Side-chain swaps in a minibinder against a Spo0A C-terminal domain protein

Target, a sporulation initiation factor Spo0A C-terminal domain-containing protein from a Clostridiales bacterium: MTMQAILDRLGFSKRYKGYQMLSRAVEIAVQNEEAVTRITQLIYPKVAEESGTSGINVEKDIRKIIERFWIDGDKEYYYKMTGYKLAKKPTNAELIAALSSYVLRKRPNSR

Starting minibinder, 72 residues: SLFTPKQQATEEAIQQSGMYVTYRALKKLAIRGASRAELAERLRPFSGMFTEEEAELLLQILEKYREAAEAQ

Here is the predicted structure of the unmutated complex.
Amino acid sequence: MTMQAILDRLGFSKRYKGYQMLSRAVEIAVQNEEAVTRITQLIYPKVAEESGTSGINVEKDIRKIIERFWIDGDKEYYYKMTGYKLAKKPTNAELIAALSSYVLRKRPNSR
Amino acid sequence: SLFTPKQQATEEAIQQSGMYVTYRALKKLAIRGASRAELAERLRPFSGMFTEEEAELLLQILEKYREAAEAQ
């Protein structure tokens, strides 16, 4: 599945600025796995530069789309993808890690 | 040899889960000599993805990788 197909299946809306930012953040984590534990230092600045905004705004925009996912998203499909049943709204880091993990586990040489 | 049965099962489960990337990143840090406290701090943002028991097992696994790297 493409990143867009994954986000759409989970119920993320393209009308939010956070959609493209989240998509890009996950791609950065796929390309540089060490960034997933340092998202403020290694992910947000890159997304901010590409989006013409600040790292603080990237954090806020991703958090907002995750809030919408928590309200309206397909949490059952998230459980099927990640193995984790959500008890509360995921953090930005948790969601980026879960989606990048799904992508990398589906690559031909992941196992 | 390296891991207890519980640790082995946990590592296998993590490699099939949404913690896959985080685990791989933390393992690299552990191999480079990161302390347990540093690894725990880096793990903290992901607390919604594991129980306290799973977190302890993960930290034990990471420390064994650090120890193995030191022994070469």

The site spanned two mostly helical stretches of the target, Glu33 to Arg38 and Thr91 to Arg105, along with Thr82 and Tyr84. It offered small nonpolar side chains interspersed with polar and charged ones. The binder met it mainly through helix 2, the loop leading into that helix, and the loop after helix 3. All structures and binding effects described here were computed, and none was measured. Each design was built on the current lead, the best sequence up to that point, and compared with it.

Design 1. Once Met19Ile, Leu29Tyr and Met49Gln were introduced, the binder became a far weaker one in the prediction. Both methionines had rested against target Tyr84. Ile19, in helix 2, gave up that contact. Gln49, in a loop, kept it and hydrogen-bonded to the backbone of target Glu94, but lost target Ala98. Tyr29 made no lasting contact, and binder Ser17 let go of Tyr84. Poorer nonpolar packing was a plausible cause, though no swap was isolated.

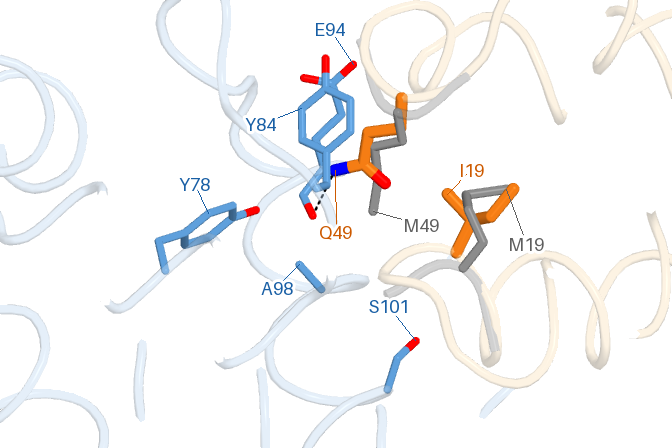
Met49Gln and Met19Ile near target Tyr84, Glu94, Ala98 and Ser101, with old side chains gray, new ones orange and target residues blue. In every panel, a dashed line is a polar contact in that particular model; only those that persist from model to model count as bonds in the text.

Design 2. Introducing Lys28Glu, Arg32Glu and Pro45Gln decreased the binder's predicted affinity. On helix 2, Lys28 had leaned on target Glu34 and Arg32 had formed a salt bridge with it, whereas neither glutamate held a contact. Loop position 45 traded a backbone hydrogen bond to target Thr91 for a bond to the backbone of target Thr37. Putting two acids near an acidic residue probably contributed to the loss.

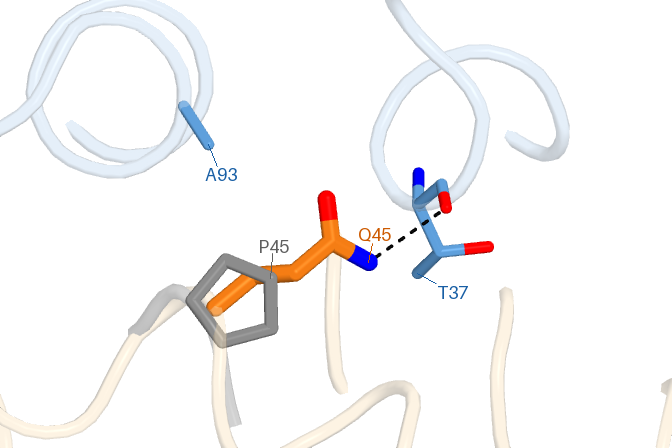
Pro45Gln with target Thr37 and Ala93.

Design 3. According to the prediction, the Lys28Arg variant bound about as well as the current lead, which remained the starting sequence. Arginine only grazed target Glu34, where lysine had packed against it. With the positive charge preserved, that packing seemed to matter little.

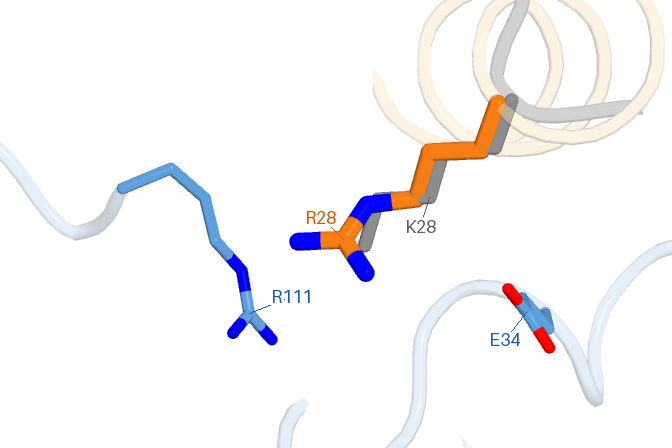
Lys28Arg with target Glu34 and Arg111.

Design 4. With Thr10Val, Gln15Glu and Met19Arg in place, the design became a tighter binder in the model, and all three swaps were carried forward. In helix 1, position 10 still had no stable contact and position 15 still only brushed target Arg105. Arg19 lay against target Tyr84 as methionine had, a role its long side chain suits. Binder Ala25 gained target Glu34 and binder Phe46 gained target Val36, while binder Ser17 and Val21 lost target Tyr84 and Leu104, respectively. These mixed changes did not clearly explain the improvement or single out a swap.

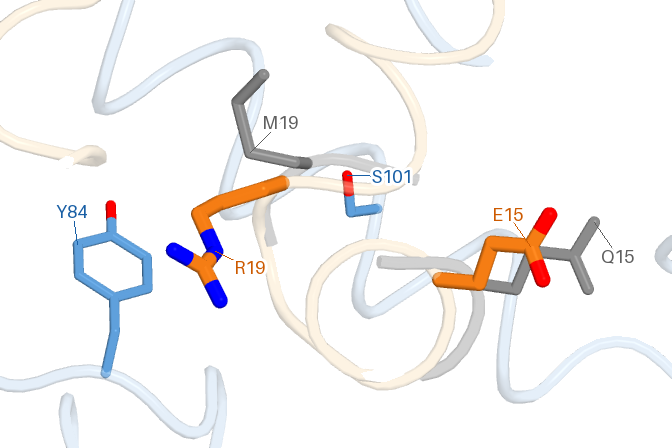
Met19Arg and Gln15Glu with target Tyr84 and Ser101.

Design 5. Introducing Tyr20Phe, Leu26Phe and Phe46Trp sharply decreased the computed affinity. In helix 2, Phe20 lay against target Ser101, Leu104 and Arg105 but lacked the earlier backbone hydrogen bond to Ser101, while Phe26 kept leucine's contact with target Thr37. In the loop, Trp46 lost Thr37 but retained phenylalanine's other partners. Binder Gln16 also lost its bond to target Arg105. The bulkier rings may have unseated the binder, although their effects could not be separated from that of Tyr20Phe.

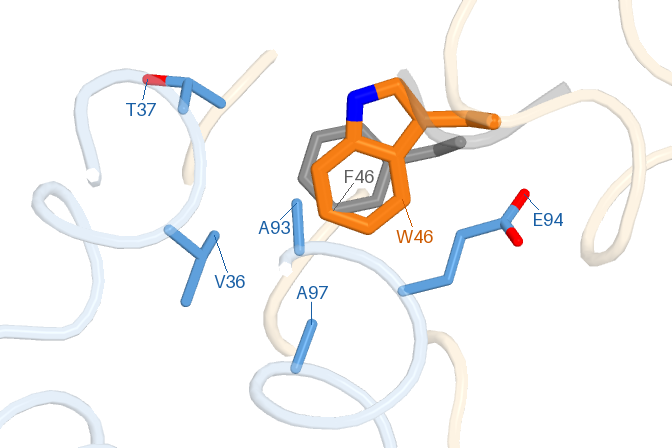
Phe46Trp with target Val36, Thr37, Ala93, Glu94 and Ala97.

Design 6. The variant carrying Glu15Lys, Tyr20Trp and Arg32Tyr was predicted to bind far worse than the current lead. Lys15 made a backbone hydrogen bond to target Arg105, and Trp20 spread over target Ser101, Leu104 and Arg105, now bonding to the Ser101 backbone. Tyr32 abandoned the salt bridge to target Glu34, though binder Lys28 formed one instead. Binder Arg24 and Ala25 lost their packing against target Glu33 and Glu34, suggesting that the combination left helix 2 less well seated.

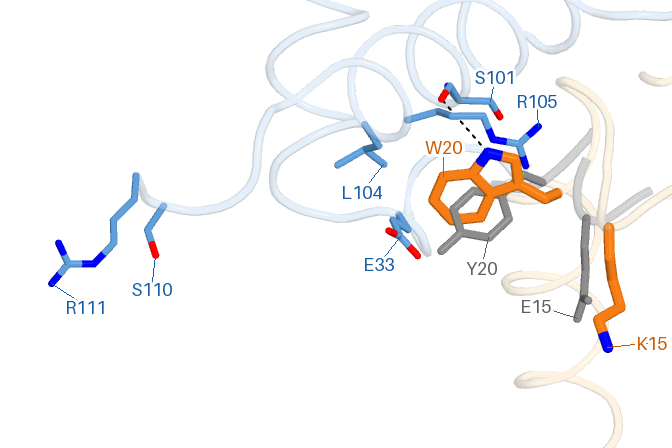
Tyr20Trp and Glu15Lys with target Glu33, Ser101, Leu104 and Arg105.

Design 7. Once Thr22Ile was introduced, modelled binding became tighter, and this design became the current lead. Thr22, in helix 2, had only skimmed target Val36 and Ala97, whereas isoleucine settled onto Ala97. Neighboring Val21 gained target Ala97 and Leu104, and binder Arg42 hydrogen-bonded to target Thr37, although a few packing contacts were lost elsewhere. Isoleucine keeps threonine's branched shape while replacing its hydroxyl with a larger nonpolar group, which likely suited this hydrophobic patch.

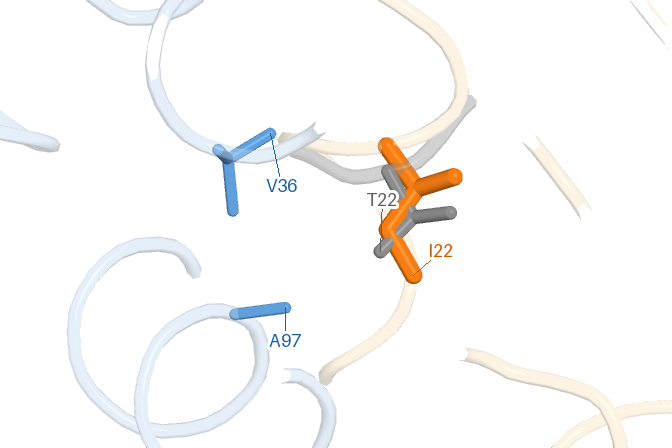
Thr22Ile with target Val36 and Ala97.

Design 8. Introducing Leu59Phe left the predicted affinity essentially unchanged, and the swap was not kept. Neither side chain at this helix 4 position engaged the target. Binder Leu26 lost its contact with target Thr37 at no evident cost.

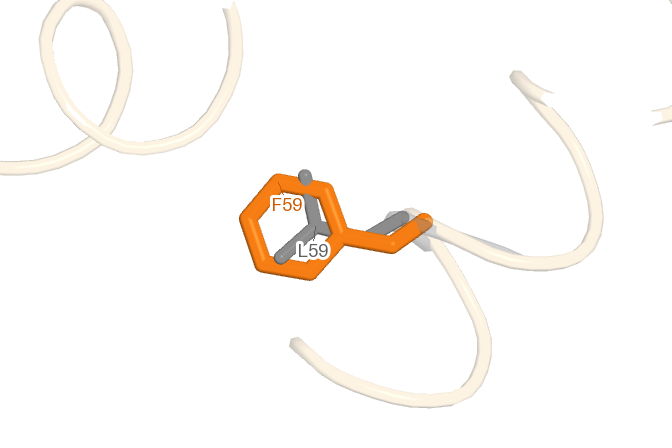
Leu59Phe, with no target residue near enough to be drawn.

Design 9. According to the prediction, the Ala25Pro variant bound worse than the current lead. Alanine had lightly touched target Glu33, Glu34, Val36 and Thr37. Proline pressed more closely on Glu34, but the backbone hydrogen bonds from binder Gly18 to target Thr82 and from binder Tyr20 to target Ser101 disappeared. Proline lacks the amide hydrogen that a helix relies on, so it may have distorted helix 2 and displaced the residues at its start.

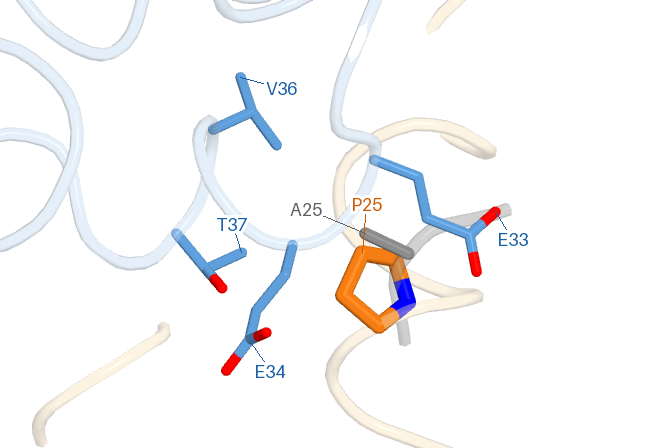
Ala25Pro with target Glu33, Glu34, Val36 and Thr37.

Design 10. With Gly18Ser introduced, the design became a much weaker binder by computation. Gly18, in the loop before helix 2, had hydrogen-bonded through its backbone to the target's Thr82 backbone and to its Ser101. Serine kept both bonds and added packing against target Thr82 and Ala98, while binder Arg42 lost its bond to target Thr37. The contacts alone did not explain so large a drop. Perhaps the loop needed a backbone conformation or a close approach that glycine allows most easily.

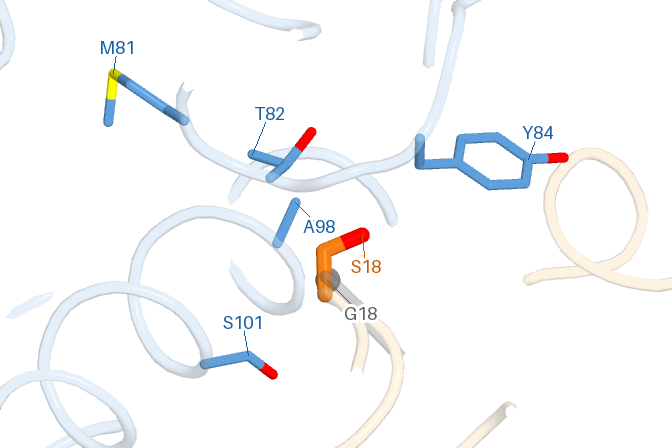
Gly18Ser with target Met81, Thr82, Tyr84, Ala98 and Ser101.

Design 11. Introducing Gly18Leu greatly decreased the expected affinity. Leucine also preserved both backbone bonds, and it lay against target Thr82, Ser101 and Tyr102. However, binder Tyr20 and Val21 came away from target Leu104, and Tyr20 rearranged its bond to Ser101. Both a small polar side chain and a larger nonpolar one had now fared badly despite adding contacts, which suggested that having a side chain here was itself the problem.

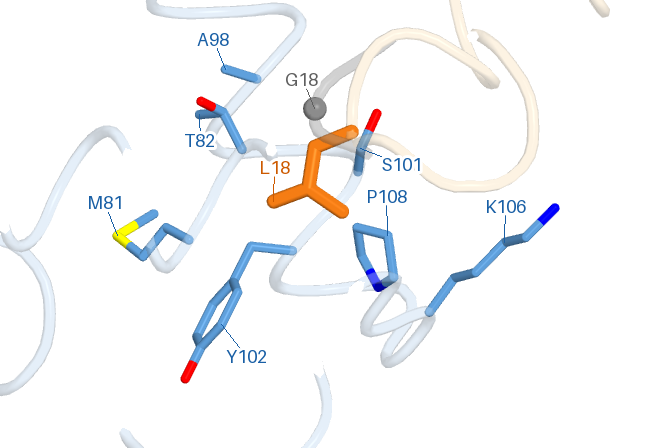
Gly18Leu with target Thr82, Ala98, Ser101 and Tyr102.

Design 12. In the prediction, the variant combining Arg32Tyr, Arg42Tyr and Phe46Arg bound far worse than the current lead. No reliable bound arrangement emerged, so new contacts could not be assigned. Previously, Arg32 had paired with target Glu34, Arg42 in helix 3 had met target Thr37 and Arg38, and Phe46 had covered target Val36, Thr37, Ala93, Glu94 and Ala97. Disturbing all three, while bringing a charge to a largely nonpolar patch, probably removed too much support.

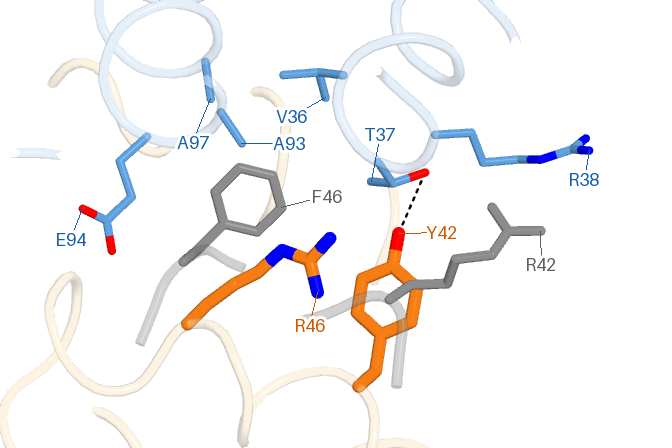
Phe46Arg and Arg42Tyr with target Val36, Thr37, Arg38, Ala93, Glu94 and Ala97.

Design 13. Once Glu15Ser was introduced, predicted binding became neither appreciably tighter nor weaker, and glutamate stayed. In the current lead, the Glu15 backbone hydrogen-bonded to target Arg105, which serine only brushed. Binder Tyr20 also stopped packing against target Ser101. Neither contact appeared essential.

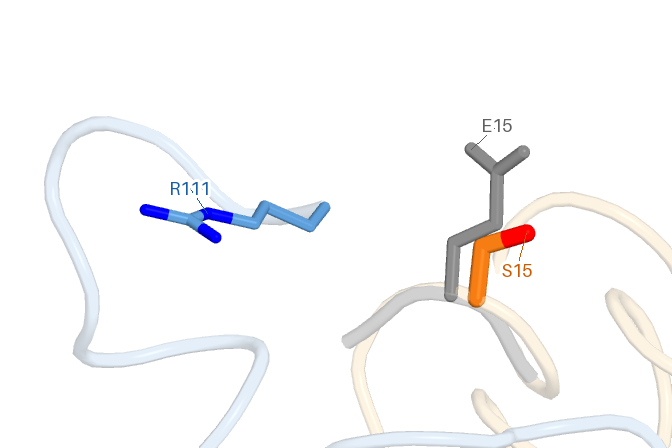
Glu15Ser with target Arg111.

Design 14. Introducing Thr51Ile left the computed affinity about the same, and the swap was dropped. This loop position had no persistent target contact before or after, so the added hydrophobic surface presumably had nothing to bind.

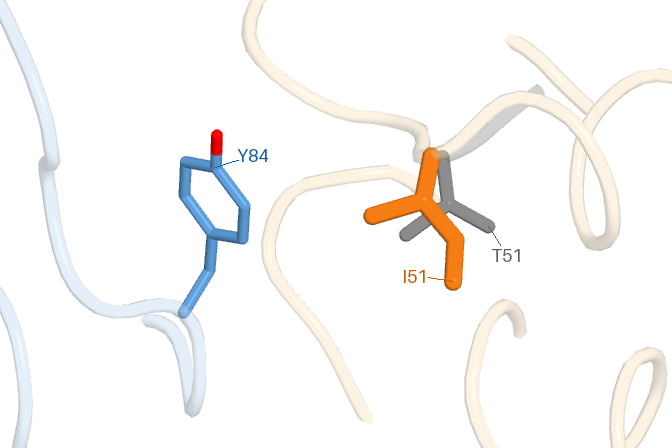
Thr51Ile with target Tyr84.

Design 15. According to the model, the Phe46Gln variant bound far worse than the current lead. Glutamine still touched target Ala93 and Glu94 and hydrogen-bonded to the Ala93 backbone, but it lost the ring's contacts with target Val36, Thr37 and Ala97. Binder Val21 and Ile22 also slipped off Ala97. This single swap suggested that the ring both covered the nonpolar patch and supported the packing around it, which a new hydrogen bond could not replace.

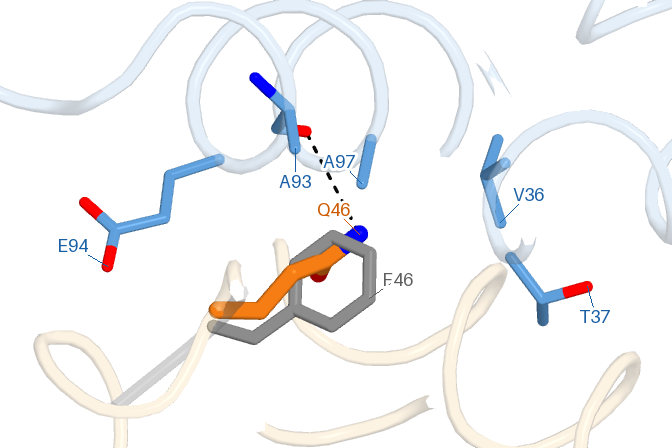
Phe46Gln with target Val36, Thr37, Ala93, Glu94 and Ala97.

Design 16. With Glu15Met, Tyr23His and Lys28Arg introduced, the design was predicted to be neither a clearly tighter nor a weaker binder, and the current lead stood. Met15 gave up the backbone bond to target Arg105, Arg28 lost touch with target Glu34, and position 23 in helix 2 had no stable contact either way. This agreed with the tolerance seen in the single swaps at 15 and 28.

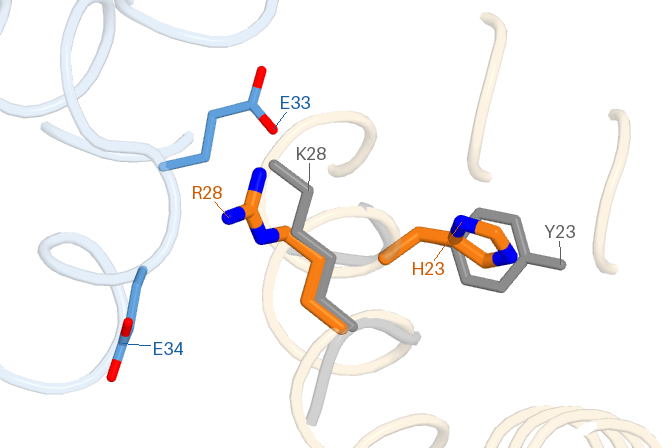
Lys28Arg and Tyr23His with target Glu33 and Glu34.

The best design overall was design 7, carrying Thr10Val, Gln15Glu, Met19Arg and Thr22Ile. It was predicted to bind better than the start, with a confidently modelled interface.

Final sequence: SLFTPKQQAVEEAIEQSGRYVIYRALKKLAIRGASRAELAERLRPFSGMFTEEEAELLLQILEKYREAAEAQ

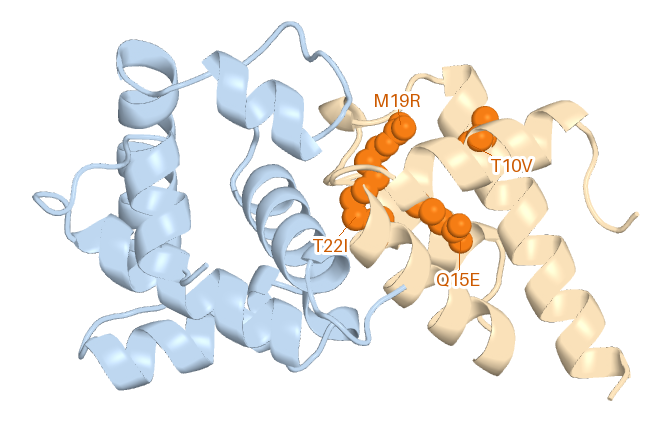
The whole final complex, with the target pale blue, the binder pale orange and side chains that differ from the start shown as orange spheres.

Against this target, the predictions favored well-fitted nonpolar side chains over its Val36 and Ala97, supplied by binder Phe46, Ile22 and Val21. They also favored glycine at binder position 18, with its backbone bonded to target Thr82 and Ser101, and a helix 2 free of proline at 25. Around that core, the best design kept Tyr20 against target Leu104 and Arg105, Met49 against target Glu94, and Arg42 against target Thr37. Binder Arg24 and Arg32 supplied positive partners for target Glu33 and Glu34. Support for these surrounding positions was less direct, since they were changed only in combinations or, like Arg24 and the core's Val21, never changed. Binder positions 15, 23, 28, 51 and 59 tolerated at least some swaps. The predictions argued against serine or leucine at 18 and glutamine at 46, and, less certainly, against acids facing target Glu34, a charge at 46, or bulkier rings at 20, 26 and 46.